User: The target is a DUF2441 domain-containing protein from Salmonella enterica: MTPVRPETEKAAKRQPVNMCQMTSGGAYPAFDIVKSPKVTLQTQGVKMTKRKFRFYHADRGNLLSPDMTIIPVNGLSVFGEQYLSRINSGNVSDVLDENVQREMLYENVRMGNFPSRPSRFSCLFGANSIPDAESFARKIIPQPTIPINIYEVFAENFVVLDMNWMDYITTDMSRQIEYARQYWYSSITQHAPLTGDRMIPTLEVLLPLPVEVGKQVSTVAFD

The starting minibinder is: MIKMVVPEEELKEALRQALREVFPDISDEEVEAFSSEIAESGPVTEYELEQGDKRYLLFLQPFYRDGNKMVRIFVAPKDPDFDSRLQEFLDE

Structure prediction before any mutation:
Amino acid sequence: MTPVRPETEKAAKRQPVNMCQMTSGGAYPAFDIVKSPKVTLQTQGVKMTKRKFRFYHADRGNLLSPDMTIIPVNGLSVFGEQYLSRINSGNVSDVLDENVQREMLYENVRMGNFPSRPSRFSCLFGANSIPDAESFARKIIPQPTIPINIYEVFAENFVVLDMNWMDYITTDMSRQIEYARQYWYSSITQHAPLTGDRMIPTLEVLLPLPVEVGKQVSTVAFD
Amino acid sequence: MIKMVVPEEELKEALRQALREVFPDISDEEVEAFSSEIAESGPVTEYELEQGDKRYLLFLQPFYRDGNKMVRIFVAPKDPDFDSRLQEFLDE
């Protein structure tokens, strides 16, 4: 059973970054910020420079190298292209796959109720710290057969969402829709899903493409 | 120091007011160009604004309240206390 009420503004005690404060209760995390090149008119007297935020990404697909820019292809990330390809294939096993159905439910709710949120199909998924990115990599199922590299990534925009909503188990469609609304609303979960070793909350960062890749900062090895 | 919480449809005018308050001699052309750029930024964003020796940070956070898209705007001097002042605003 998942909570019915939206999460309050109570933030987790973390320094320098408090990801819970980026929820619908409205807090500012203390992210590392990297100054970007000037992006607006350099007029007389006033200059404006857009800042970038530093995050970390576990490269599950072994697709990244330092100093590249991850760009959308037809508006999609690799994640989005893979899921939409499965949906559009007409293959019954893909269409009936629970993960595919869940991703489509969440995208449909976003389009209908939260159109200003970035689509999961057009974002890179990030973590606020190297340990958090490493933890994500260690929880991948099935366990990877090669090491996973952790990269710095830089984005001009982001949103923080609690991924626990996606893992509550129910057969009730109205509850599934409500979980998707809570996810897109940026509500904080109050108890862990039944599966896995999830924390409360389990925050992910959606980074709209394009995203710049910095240096490799860690590697997660598997036995 | 400027603290605003406005509906999305009022965002651009709120940005114009904030820019004029921080930089009283800012031109109308600058105000329009900057407010338009800032209003189109999307999710959480932050800008540095400078004029002479004045340095400010402008922070934007869109969020939803009762089904309506809202935006928090915080503008303050760029100094070591910026993050703590922003945190106080966000905890209100």

Where do they meet?

Advisor: The binder's second strand pairs with the target backbone along Lys47 to Arg51 and at Phe158. Its second helix covers target Val46 and Met48, and its third strand reaches target Phe114, Arg117 and Tyr185. All structures and binding effects here are computed predictions, not measurements.

User: What happens with binder tyrosine 64 to leucine and arginine 72 to glutamine?

Advisor: Tyr64, on the third strand, touches target Phe114, Arg117 and Tyr185; Arg72, on the fourth, forms a salt bridge with target Glu9. The mutant shows a large predicted loss. Leu64 gives up Arg117 and a backbone hydrogen bond to Tyr185, while Gln72 has no stable partner. Losing either the ring or the charge could be responsible.

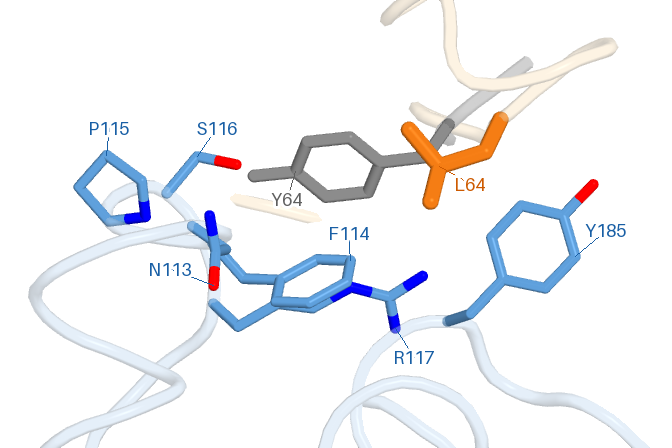
Binder tyrosine 64 (gray) to leucine (orange), with target Phe114, Arg117 and Tyr185 (blue). Throughout, dashed lines are the polar contacts of just the one model drawn; a bond that most other predictions lack is treated as absent in the text.

User: And tyrosine 47 to tryptophan with arginine 72 to lysine?

Advisor: Tyr47, on the pairing strand, rests against target Met48 and Lys50. A loss is predicted. Trp47 adds target Thr49, but Lys72 misses the salt bridge, suggesting that charge alone may not replace arginine's reach.

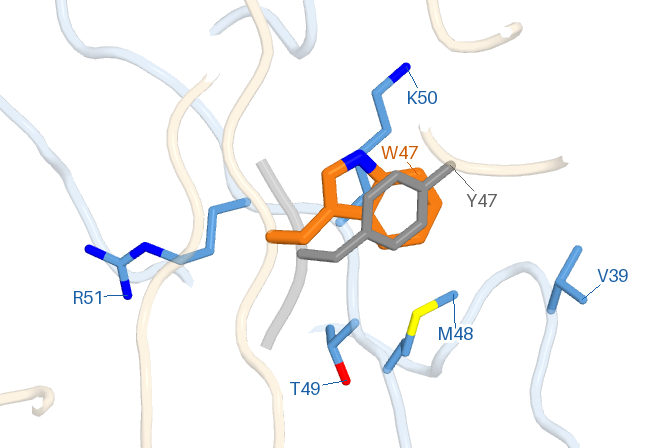
Binder tyrosine 47 to tryptophan, beside target Met48, Thr49 and Lys50.

User: What about tyrosine 47 to alanine with lysine 69 to threonine?

Advisor: Tyr47 covers target Met48 and Lys50, and fourth-strand Lys69 hydrogen-bonds to target Ser116. This gives a predicted loss. Ala47 reaches only Met48 and Thr69 merely grazes Ser116, so either may be too short.

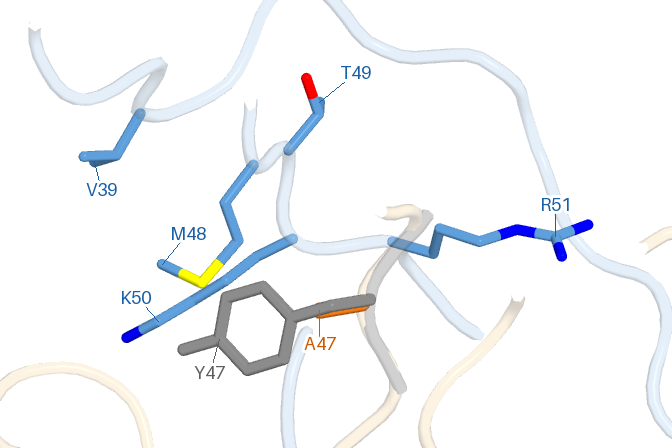
Binder tyrosine 47 to alanine, near target Met48 and Lys50.

User: Tyrosine 47 to tryptophan with phenylalanine 59 to histidine?

Advisor: Tyr47 again starts against target Met48 and Lys50, and third-strand Phe59 against target Tyr28. A predicted gain makes this mutant the running best. Trp47 keeps both partners, His59 has no lasting contact, and the binder shifts. These contacts do not explain the gain.

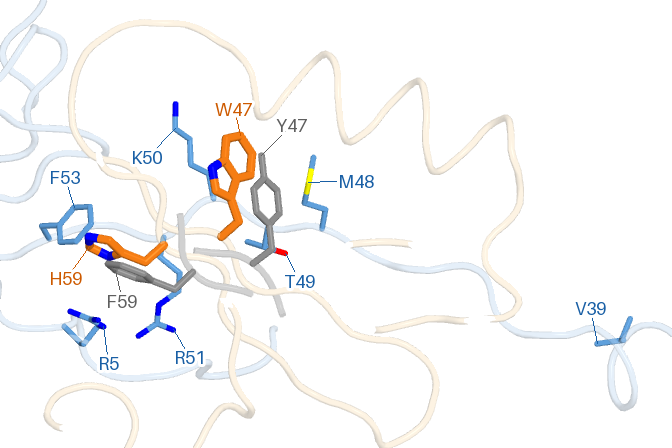
Binder tyrosine 47 to tryptophan and phenylalanine 59 to histidine, with target Met48, Lys50 and Phe53.

User: From there, phenylalanine 34 to tyrosine and valine 44 to threonine?

Advisor: Phe34, in the second helix, lies against target Val46 and Met48; Val44 pairs with the backbone of target Phe158. The result is a predicted gain, and both mutations carry forward. Tyr34 keeps its packing and adds a hydrogen bond to the Val46 backbone, Thr44 preserves the pairing, and binder Tyr64 gains hydrogen bonds to target Ser116. The added bonds plausibly help, though neither mutation is isolated.

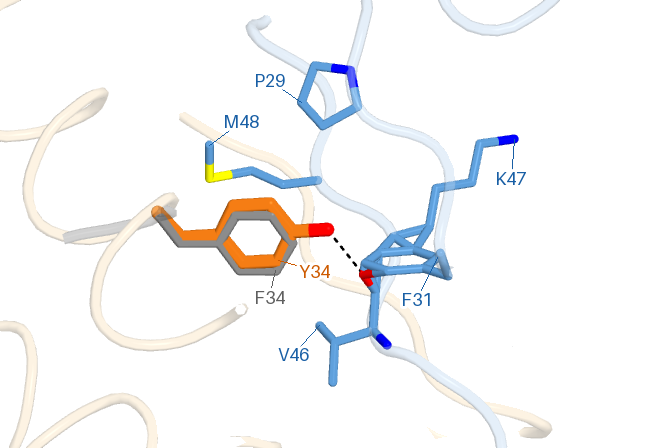
Binder phenylalanine 34 to tyrosine, beside target Val46 and Met48.

User: How about glutamate 30 to phenylalanine and leucine 57 to glutamate?

Advisor: Glu30, in the second helix, hydrogen-bonds to the backbone of target Val46, while third-strand Leu57 leans on target Arg51. The predicted loss is large. Phe30 meets target Thr43 and Gln44, and Glu57 forms a salt bridge with Arg51, but binder positions 48 and 57 stop packing against that arginine. The charge pair may not repay the lost packing, or the ring may fit poorly.

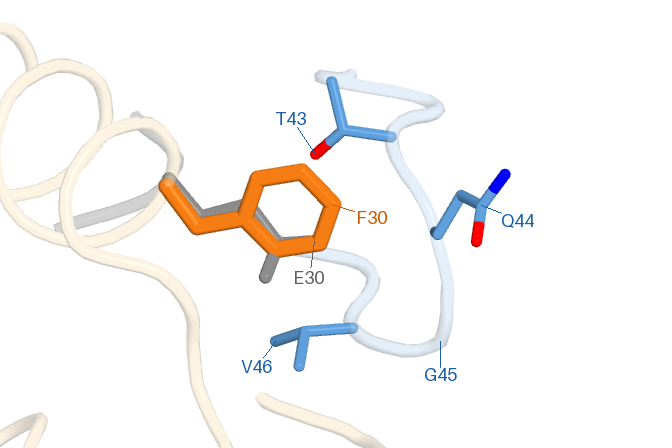
Binder glutamate 30 to phenylalanine, near target Thr43, Gln44 and Val46.

User: Alanine 33 to glutamate with leucine 49 to phenylalanine?

Advisor: Helical Ala33 has no stable target contact now; Leu49, on the pairing strand, touches target Met48. The prediction is essentially unchanged, so neither is kept. Phe49 adds target Val46 and Glu33 finds no partner, without net benefit.

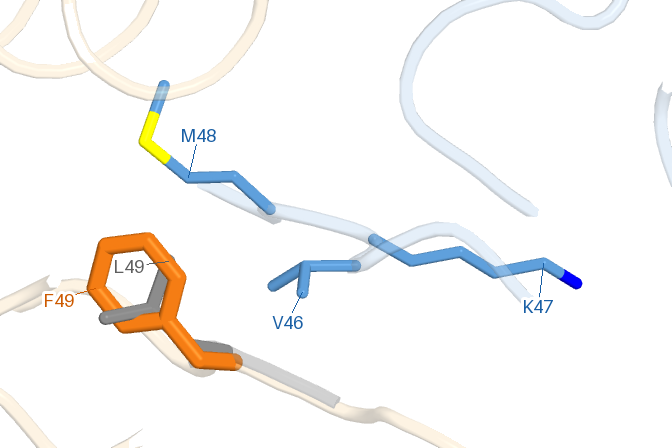
Binder leucine 49 to phenylalanine, beside target Val46 and Met48.

User: What of tryptophan 47 to glutamine and glutamine 51 to valine?

Advisor: On the pairing strand, Trp47 covers target Met48 and Lys50, and Gln51 touches target Val46. A large predicted loss follows. The mutant cannot be placed reliably, so its contacts are unknown; removing the aromatic cover is one possible cause.

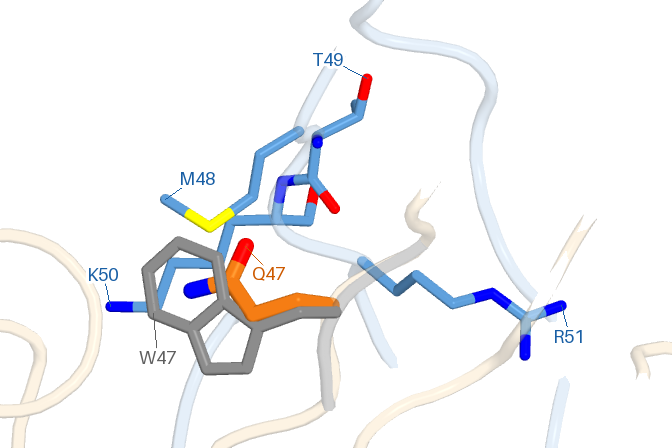
Binder tryptophan 47 to glutamine, overlaid on the earlier pose by target Met48 and Lys50.

User: Proline 43 to histidine with glutamine 51 to tyrosine?

Advisor: Loop residue Pro43 nestles against target Pro118, Asn157 and Phe158, while Gln51 meets target Val46. This brings a large predicted loss. His43 trades Phe158 for target Pro208, and Tyr51 spreads over target Gln44 to Val46. Proline's compact, rigid ring may suit its niche better, but Tyr51 could also contribute.

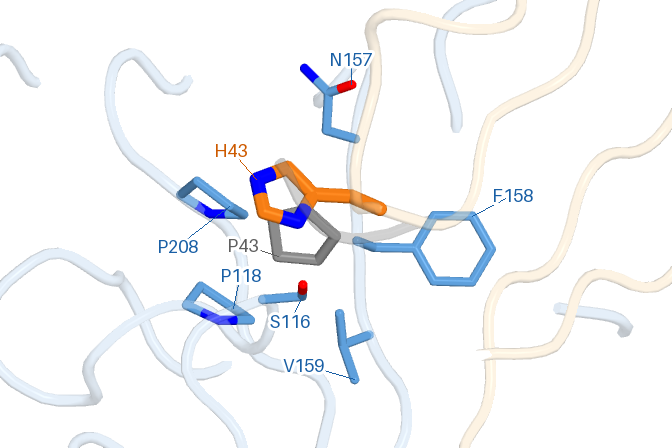
Binder proline 43 to histidine, among target Pro118, Asn157, Phe158 and Pro208.

User: Serine 41 to tryptophan and phenylalanine 82 to tyrosine?

Advisor: Ser41, in a loop, brushes target Lys50 and Asn157; third-helix Phe82 has no regular target partner. The pair produces a large predicted loss, with no dependable placement. Perhaps tryptophan is too bulky for that loop.

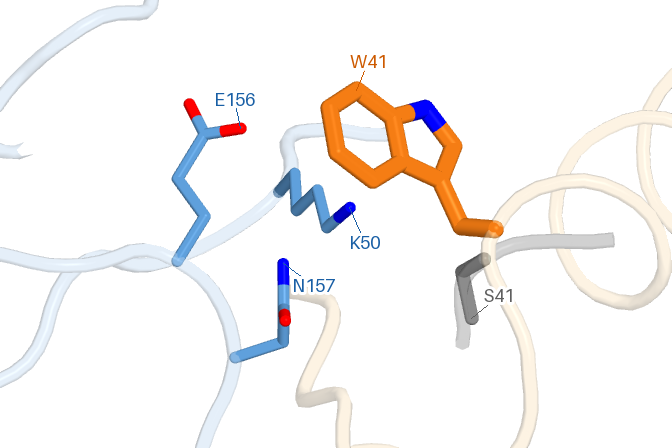
Binder serine 41 to tryptophan, overlaid on the earlier pose by target Lys50 and Asn157.

User: And proline 7 to phenylalanine with glutamate 30 to glutamine?

Advisor: First-strand Pro7 lacks a stable target contact, and Glu30 bonds to the backbone of target Val46. Predicted binding stays about level, and neither is kept. Phe7 remains unengaged, while Gln30 retains the hydrogen bond, which apparently needs no charge.

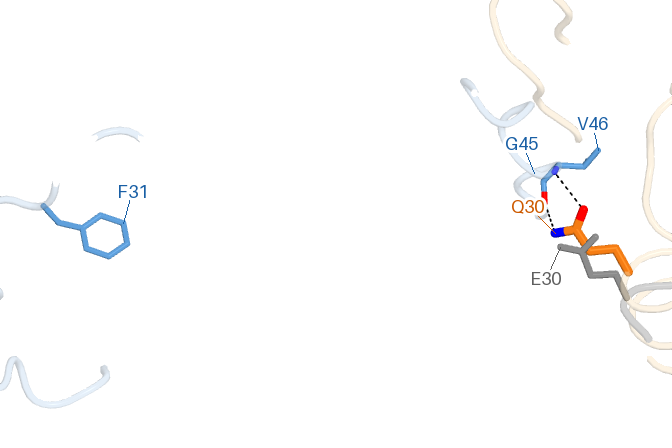
Binder glutamate 30 to glutamine, near target Gly45 and Val46.

User: Leucine 49 to phenylalanine with valine 71 to alanine?

Advisor: Leu49 touches target Met48; fourth-strand Val71 has no persistent target contact. This is a predicted gain and becomes the running best. Phe49 spans target Val46 and Met48, Ala71 stays unengaged, and binder Gly52 and Gln87 gain hydrogen bonds to target Gln44 and Thr2, respectively. Since Phe49 brought no gain alongside Glu33, the smaller Ala71 may help the binder settle differently.

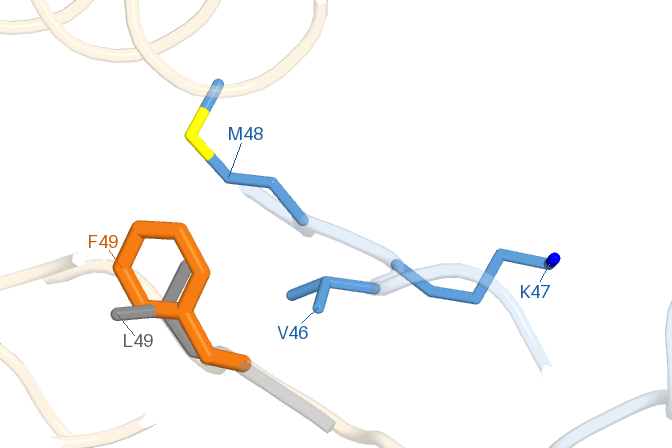
Binder leucine 49 to phenylalanine, with target Val46, Lys47 and Met48.

User: What about glutamate 46 to phenylalanine and proline 62 to aspartate?

Advisor: Glu46, on the pairing strand, forms salt bridges with target Arg5 and Arg51; the backbone of third-strand Pro62 bonds to target Arg117. The model predicts a large loss. Phe46 keeps the strand pairing and touches target Val17, Arg51 and Phe53, while Asp62 scarcely reaches Arg117. A nonpolar ring may suit these arginines poorly, or proline's shape may be needed.

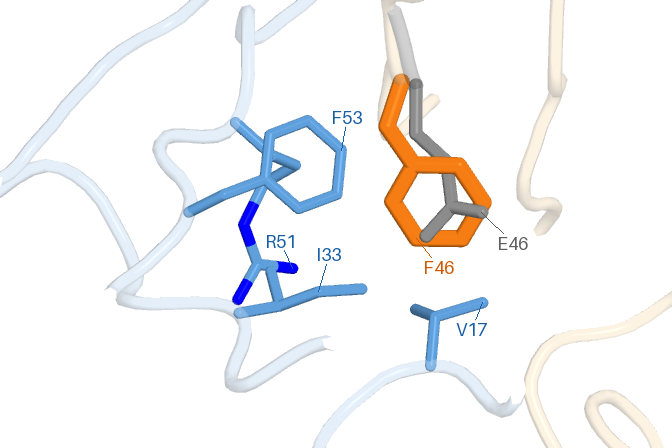
Binder glutamate 46 to phenylalanine, among target Val17, Arg51 and Phe53.

User: Glutamine 51 to lysine and tyrosine 64 to proline?

Advisor: Gln51 now bonds to the backbone of target Gln44, and Tyr64 contacts target Phe114, Ser116, Arg117 and Tyr185. Here too the predicted loss is large. Lys51 drops that bond and Pro64 retains only Tyr185. Proline offers less surface and lacks a backbone amide hydrogen, so it may also disturb the strand.

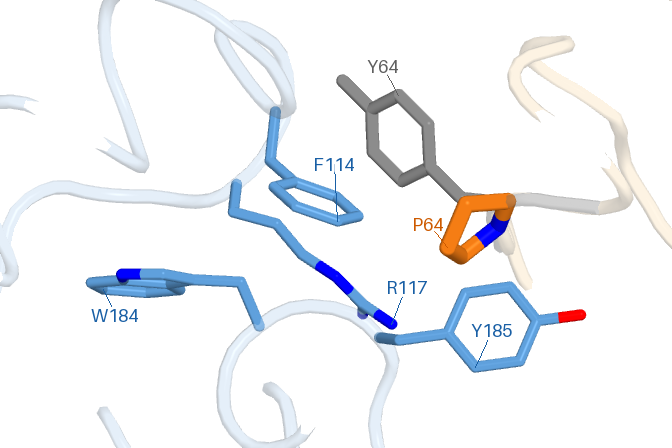
Binder tyrosine 64 to proline, near target Phe114, Arg117 and Tyr185.

User: Glutamate 30 to leucine with lysine 69 to glutamate?

Advisor: Glu30 and Lys69 hydrogen-bond to target Val46 and Ser116, respectively. Little change is predicted, and the running best stands. Leu30 only skims Val46, while Glu69 still bonds to Ser116, suggesting that the bond from 30 and the positive charge at 69 are dispensable.

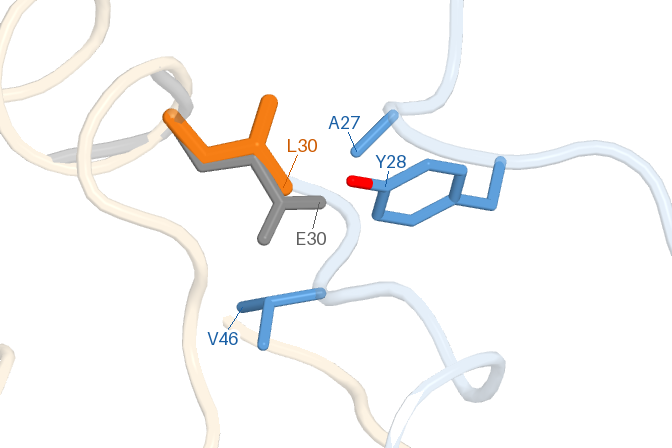
Binder glutamate 30 to leucine, with target Ala27, Tyr28 and Val46.

User: Glutamate 46 to glutamine and tryptophan 47 to tyrosine?

Advisor: Glu46 pairs with target Arg5 and Arg51, and Trp47 covers target Met48 and Lys50. The prediction is roughly a tie, so neither is adopted. Gln46 loses the salt bridges but hydrogen-bonds to Arg51, and Tyr47 keeps both partners. A polar side chain followed by an aromatic one seems sufficient.

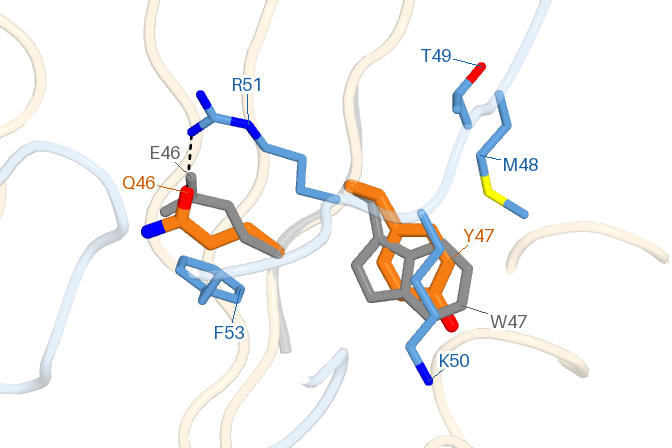
Binder glutamate 46 to glutamine and tryptophan 47 to tyrosine, with target Met48, Lys50 and Arg51.

User: Which design comes out best?

Advisor: The one carrying Tyr34, Thr44, Trp47, Phe49, His59 and Ala71, with a confidently modelled interface and a large predicted gain over the start: MIKMVVPEEELKEALRQALREVFPDISDEEVEAYSSEIAESGPTTEWEFEQGDKRYLLHLQPFYRDGNKMARIFVAPKDPDFDSRLQEFLDE

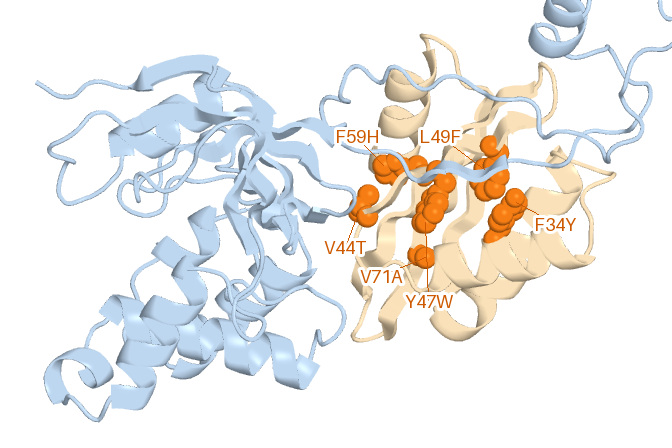
The final complex, with the target pale blue, the binder pale orange and mutated side chains as orange spheres.

User: What does this target want from a binder?

Advisor: The predictions favor a binder strand, positions 44 to 50, paired with the target backbone, and aromatic side chains at 34, 47 and 49 around target Val46, Met48 and Lys50. They also favor glutamate or glutamine at binder position 46 and leucine at 57 beside target Arg51, compact Pro43 against target Phe158, and Tyr64 for packing and hydrogen bonding around target Ser116.

Binder positions 30 and 69 appear tolerant of charge changes. Predicted losses accompany bulky rings at 30, 41 or 46, removal of the aromatic at 47 or 64, and replacement of Pro43, Gln51, Leu57, Pro62 or Arg72. Because the mutations come in pairs, each of these warnings remains an inference.